The binder covered a largely nonpolar patch on a RadC-like JAB domain-containing protein from Micromonosporaceae, made up of one face of a helix, the strands beside it and a short loop. All structures and outcomes described here were computed with a structural model, and none was verified by measurement.

Target sequence: MSEPPVLDSPEAIEAHLSESIARADRGRRGVRFVLCDADNRVRLHCPVDDLPPRSDPADCAHTISVFAGALIASEPHGALLVALTRPGSSAVQDVDRVWFHSAYEVCAKMGVRLLGIYLMTPTDQREILLDDAL

Starting binder, a 74-residue minibinder: MTLREFLWKFAKKHKEELERVAKKYGVDLVIGDKPEELKLSYKESKEAESVYYLIWLAILMGIPYEEVEKMRKQ

Computed backbone of the complex, before any changes:
């Protein structure tokens, strides 16, 4: 048995997401929550599938808070990684911006380390940064 | 269909399991007749708080509560 991945670099994160998210799933609208321990070691990969094409900010914030709360309850000083899947290109869309802002605002409020927000589409993958979400 | 509607439909589909677990651990689960009526709260205890999050994880991930519990114990 190999050890769980340690998400201590963008390269490690991208490798984990590429391995754990099948190419067929990248074209389906969903979000993955990766719960990590204090050393950024992956403990749980939680898919949330079949998302609607538009998500209300309150629903996104609630969803983030559930996984952040589960993390706090189970992994002291743990970290959360968020990966969005959807059809289309990796050009950032309004729905991606809603998830981005919800994830950062909720994690900051709850004191959860957020490793990043990634977008995994059929054509490519990328991290969503603040400049993309404006 | 909204995310709230999707989650509510899942909770209704698994109502018996979710209500049984909620009652056992002091989580107040209301599924309701409308999506906006789906709500959870819990008593002030670490056990109830933990189960509250596991119930929400099951609903969000679209899998039975028993499967979520197995994942957490590994």
């Amino acid at each position: 048995m190999s050890e769980p991945p340690v998400l201590d670099s963008p390269e490690a994160i991208e490798a984990h997401l590429s391995e754990s998210i099948a190419r067929a799933d990248r074209g389906r609208r969903g979000v993955r929550f990766v719960l990590c321990d204090a050393d950024n070691r992956v403990r749980l990969h939680c898919p949330v599938d079949d998302l609607p094409p538009r998500s209300d900010p309150a629903d996104c914030a609630h969803t983030i808070s559930v996984f952040a709360g589960a993390l706090i309850a189970s992994e002291p000083h743990g970290a959360l990684l968020v990966a969005l899947t959807r059809p289309g290109s990796s050009a950032v869309q309004d729905v991606d911006r809603v998830w981005f802002h919800s994830a950062y605002e909720v994690c900051a409020k709850m004191g959860v380390r957020l490793l990043g927000i990634y977008l995994m589409t059929p054509t490519d993958q990328r991290e969503i940064l603040l400049d993309d979400a404006l | 269909m909204t995310l709230r509607e999707f989650l509510w439909k899942f909770a209704k589909k698994h109502k018996e399991e979710l209500e049984r677990v909620a009652k056992k651990y002091g989580v107040d689960l209301v599924i309701g007749d409308k999506p906006e009526e789906l709500k959870l709260s819990y008593k002030e205890s670490k056990e109830a708080e933990s189960v509250y999050y596991l119930i929400w994880l099951a609903i969000l991930m679209g899998i039975p509560y028993e499967e979520v519990e197995k994942m957490r114990k590994q």

At the start, the binder's second helix laid Y53, W56, L57 and L60 along the target helix between H62 and A70, with binder M61 against target strand residue C46. From the binder's first helix, L3 reached target P52 and D59, and F6 reached target D50. M71, in its third helix, rested on target L44.

Adding L3→Y to the starting binder was predicted to make binding far weaker. Leucine had sat against target P52 and D59, whereas the tyrosine mutant could not be placed reliably on the target, leaving no new contacts to explain the result. The starting sequence remained the working design.

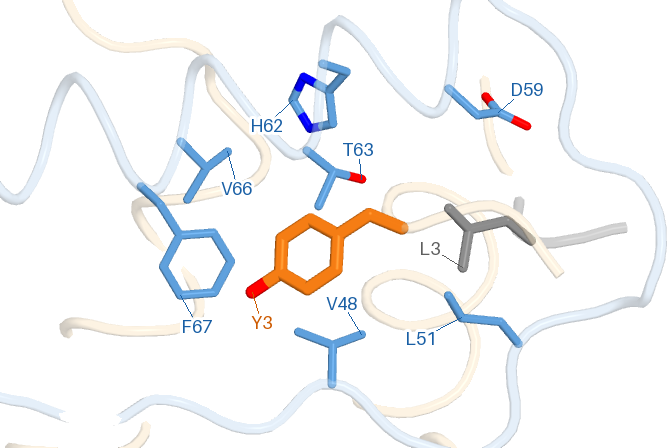
Binder L3→Y laid onto the earlier design's pose, with the old side chain in gray, the new one in orange and target residues, including D59, H62 and T63, in blue. Throughout, dashed lines are the polar contacts of just the one model drawn; the description keeps to bonds found in a majority of the models.

With F10→R in place, the binder was predicted to outbind the working design. The phenylalanine, in the first helix, had made no lasting contact with the target. Arginine formed a hydrogen bond to the backbone of target D49, and binder F6 gained contact with target V48. A long hydrogen-bond donor suits an exposed backbone carbonyl, and it may have steadied this helix against the end of the target strand. The substitution was kept.

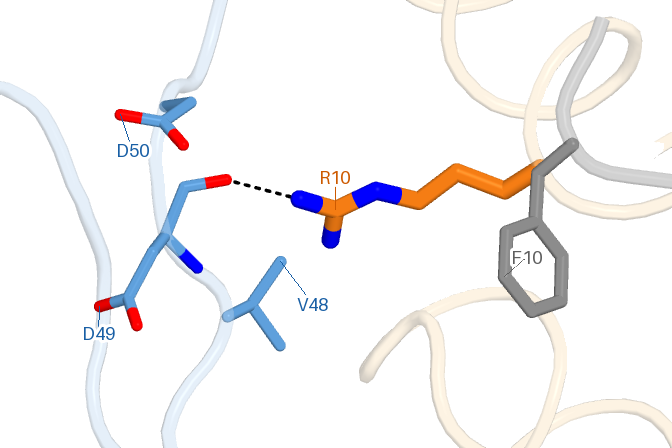
Binder F10→R beside target V48, D49 and D50.

Following M61→L/R72→Q, the modelled complex showed impaired binding. Binder M61 had touched target C46 and P47, but leucine reached only C46. In the third helix, glutamine gave up the arginine's glancing contact with target L44. Binder Y53 also lost target A70, while binder L57 gained target V66. The shorter, branched leucine may have followed the strand less well than methionine, but the effects of the two substitutions could not be separated. Neither was kept.

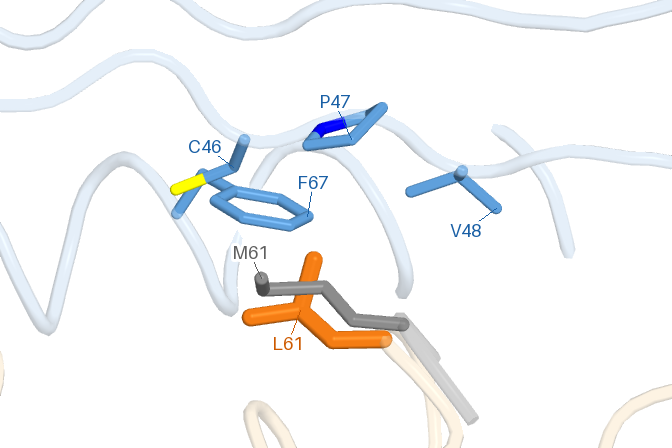
Binder M61→L with target C46, P47, V48 and F67.

The model suggested that W56→I severely hindered recognition of the target. The tryptophan, in the second helix, had lain across target H62 and V66, and with isoleucine there was no dependable bound arrangement. A compact branched side chain probably could not replace a flat ring on this part of the target helix. The working design retained W56.

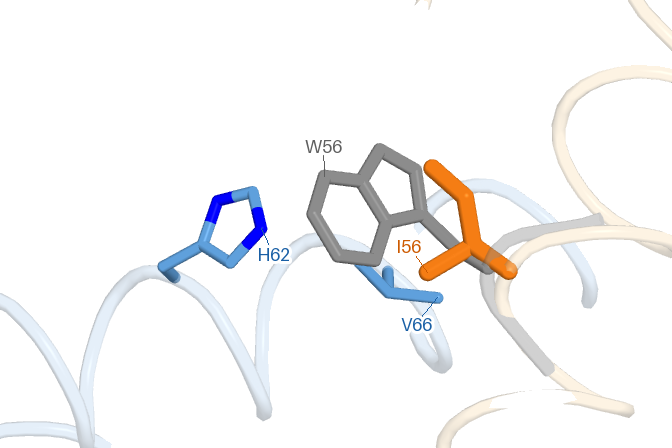
Binder W56→I with target H62 and V66.

Adding L3→Y to the binder, which now carried R10, was expected to make binding far tighter. In this background leucine had contacted target P52, S55, D59 and C60. Tyrosine instead lay against target D59 and H62 and hydrogen-bonded to H62 and T63, while binder L57 gained contact with target V66. Only R10 distinguished this mutant from the first one, so its hold on the target backbone may have positioned the first helix to accommodate the ring. Y3 joined R10 in the working design.

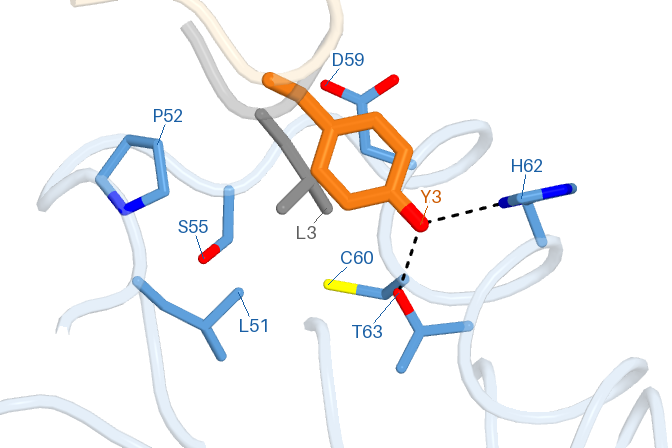
Binder L3→Y among target P52, S55, D59, C60, H62 and T63.

With M1→R/L57→F in place, the binder appeared in the model to underperform the working design. The N-terminal methionine had grazed target P52, and arginine only brushed the target loop from D50 to P52. At binder position 57, phenylalanine kept the leucine's contacts with target F67 and A70 but exchanged V66 for C46. The ring may have been too bulky for this spot between helix and strand, although it was not tested alone. Both substitutions were dropped.

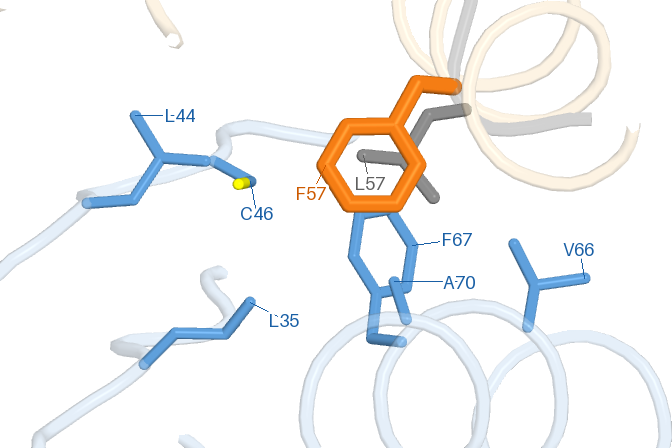
Binder L57→F with target L44, C46, V66, F67 and A70.

Following L60→A, the complex showed weaker predicted binding. From the second helix, leucine had bridged target V48 on the strand and T63, V66 and F67 on the helix. Alanine touched only F67, and binder Y3 lost its hydrogen bond to target H62. Cutting the side chain back to a methyl group probably left a gap in the nonpolar middle of the interface, and L60 stayed.

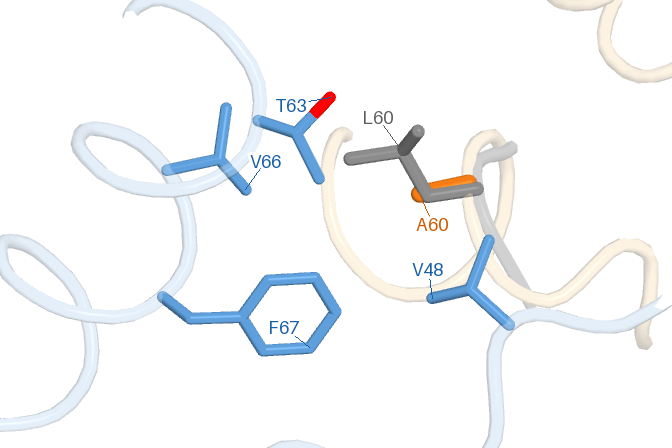
Binder L60→A facing target V48, T63, V66 and F67.

The model suggested that G62→N had little effect on recognition of the target. This position lay in a binder loop, where neither glycine nor asparagine made sustained contact with the target, consistent with the lack of change. The substitution was not carried forward.

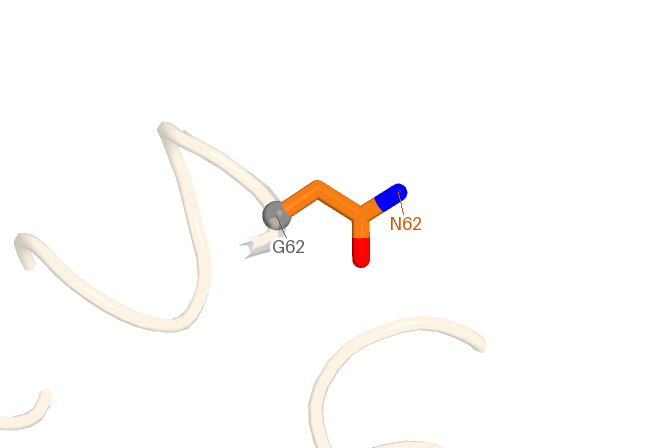
Binder G62→N, with no target residue close enough to be drawn.

Adding Y53→F to the binder was predicted to leave binding about the same. Either ring, projecting from the second helix, covered target V66, G69 and A70. Glycine and alanine leave a shallow, nonpolar surface on a helix, so the ring presumably mattered more here than the hydroxyl. The working design kept Y53.

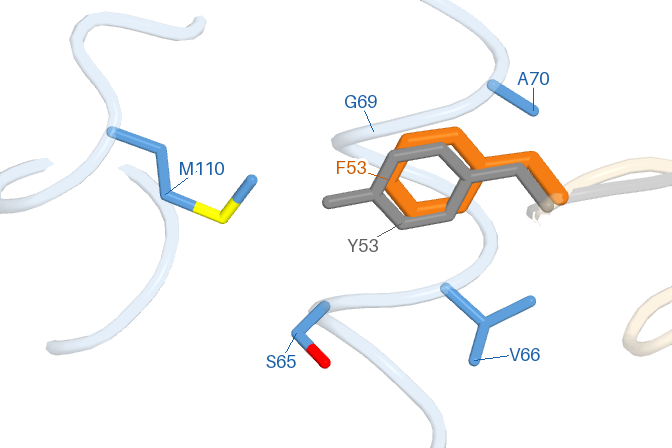
Binder Y53→F over target S65, V66, G69 and A70.

With Y3→F/M61→L in place, the binder was predicted to fall far short of the working design. Without the hydroxyl, binder residue 3 lost its hydrogen bonds to target H62 and T63 and lay against L51, P52 and D59. Leucine at binder position 61 kept target C46 but traded P47 for F67. Elsewhere, binder Y53 lost target A70 and binder L60 lost target F67. The changes thus spread across both helices, and neither substitution could be held solely responsible. Neither was retained.

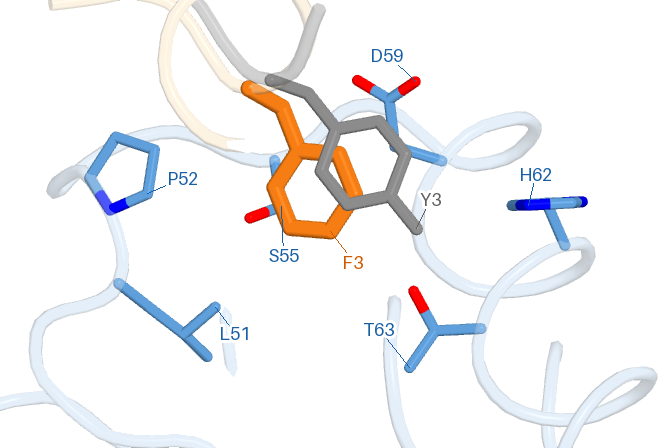
Binder Y3→F with target L51, P52, D59, H62 and T63.

Following Y3→T/L60→M, the modelled complex showed greatly impaired binding. Threonine at binder position 3 still touched target D59 but lost the tyrosine's interactions with H62 and T63. Methionine at binder position 60 kept the leucine's partners on the target helix, T63, V66 and F67, but lost V48 on the strand. The short reach of threonine, the missing bridge to the strand or both could have been the cause. The working design was unchanged.

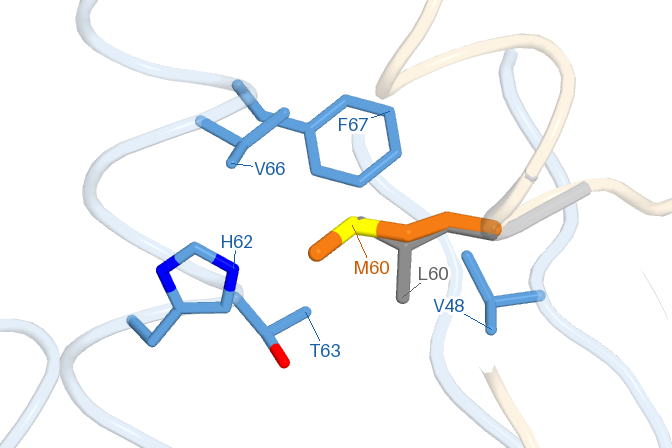
Binder L60→M with target V48, H62, T63, V66 and F67.

The model suggested that L57→V/R72→F enhanced recognition of the target. Valine at binder position 57 kept target F67 but gave up V66 and A70. Where binder R72 had only skimmed target L44, phenylalanine settled against L35, L44 and A70, a nonpolar cluster better matched to a ring than to a charged group. The smaller valine may have made room for that ring near target A70, but the gain could be assigned only to the pair. Both were carried forward with Y3 and R10.

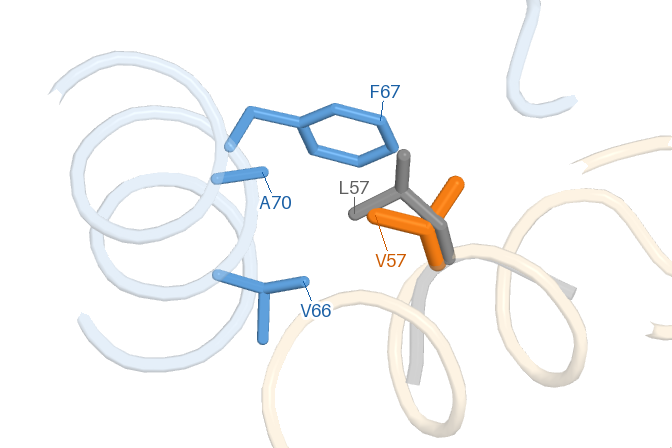
Binder L57→V beside target V66, F67 and A70.

Adding L54→Y/W56→F to the binder's second helix was expected to make little difference to binding. Tyrosine turned the leucine's marginal contact with target A70 into a full one, and phenylalanine covered target H62 and V66 as tryptophan had. Binder F72 also gained target S74. Set against the isoleucine mutant, this implied that a smaller ring could serve at position 56, though Y54 might have offset a loss. Neither substitution was adopted.

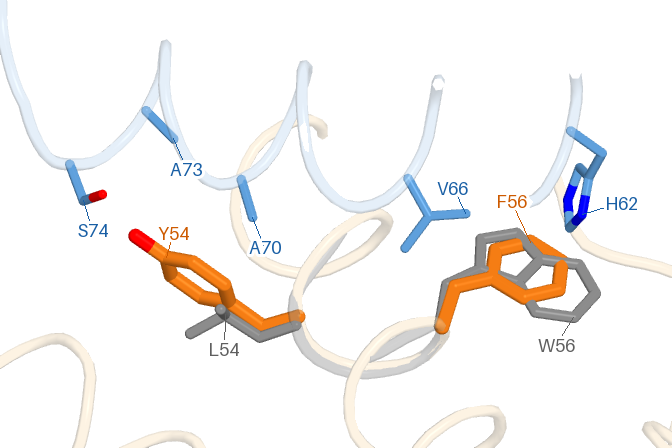
Binder L54→Y/W56→F along target H62, V66, A70, A73 and S74.

With Y3→F in place as the only substitution, the binder was predicted to roughly match the working design. The ring again lay against target L51, P52 and D59, giving up the hydrogen bonds to H62 and to the side chain and backbone of T63. Binder M61 also lost contact with target F67. Those bonds therefore seemed dispensable in this background, perhaps because nonpolar contact with the target loop compensated. The earlier result for Y3→F/M61→L may have depended on L61 or on the absence of V57 and F72. Y3 was retained.

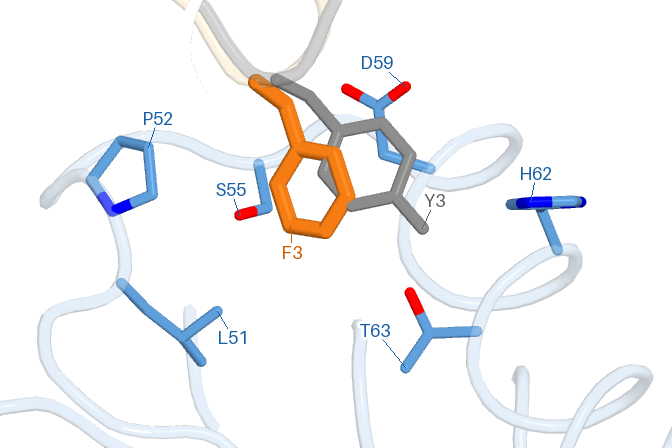
Binder Y3→F among target L51, P52, S55, D59, H62 and T63.

Following L60→I, the complex showed essentially unchanged binding in the model. Isoleucine reached target V48, T63, V66 and F67 just as leucine had, although binder F6 lost target V48. Unlike alanine, it was apparently large enough to span the target's strand and helix. The working design kept L60.

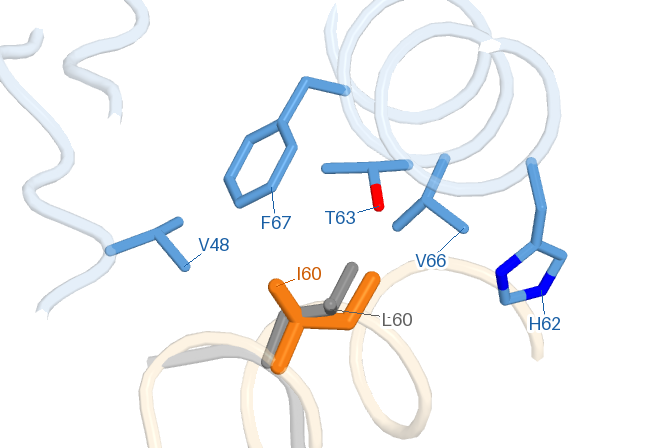
Binder L60→I facing target V48, T63, V66 and F67.

The model suggested that F6→I/S50→F left recognition of the target about the same. In the first helix, isoleucine kept the phenylalanine's contacts with target L51 and P52 but lost V48. In the second, serine had scarcely reached target A73, whereas phenylalanine lay on A73 and S74. Binder Y3 gained a hydrogen bond to the backbone of target D59 and no longer packed against H62. Gains and losses may have cancelled, or each may have mattered little. Neither substitution was kept.

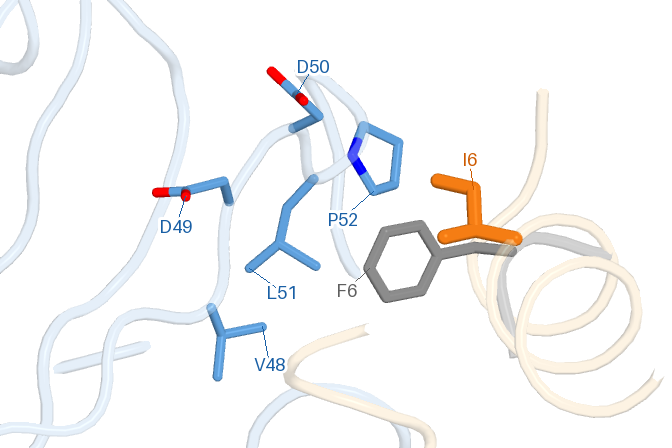
Binder F6→I beside target V48, D49, D50, L51 and P52.

The best design of the series carried L3→Y/F10→R/L57→V/R72→F. It was predicted to bind far better than the starting binder, and its interface was modelled with confidence.

Final binder sequence: MTYREFLWKRAKKHKEELERVAKKYGVDLVIGDKPEELKLSYKESKEAESVYYLIWVAILMGIPYEEVEKMFKQ

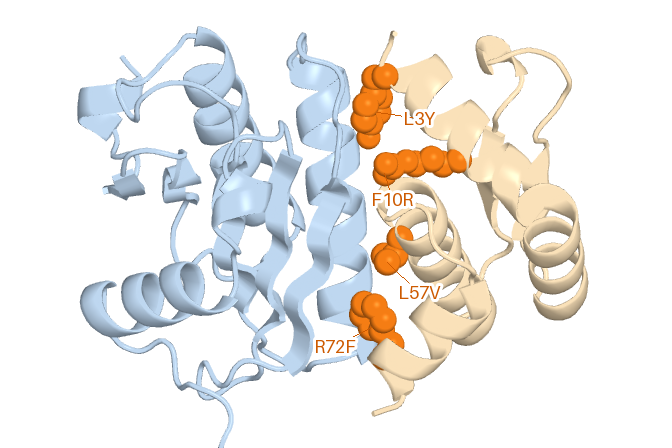
The whole final complex, with the target in pale blue, the binder in pale orange and the side chains that differ from the start as orange spheres.

Overall, the predictions favored a binder with a nonpolar center and a polar attachment at the edge. In the first helix, that meant arginine at position 10 to reach the backbone of target D49, and an aromatic ring at position 3 near target D59. Tyrosine there was favored only once R10 was present, and phenylalanine did about as well in the final background. In the second helix, the favored side chains were a tyrosine or phenylalanine at 53 over target G69 and A70, a ring at 56 over target H62 and V66, and leucine or isoleucine at 60 to bridge target V48 and the helix. A small valine at 57 was favored together with phenylalanine at 72, which met target L35, L44 and A70.

The predictions argued against isoleucine at binder position 56 and alanine at 60. With less certainty, because these appeared only in paired substitutions, they also argued against threonine at 3, phenylalanine at 57, methionine at 60 and leucine in place of the M61 that lay along target C46 and P47.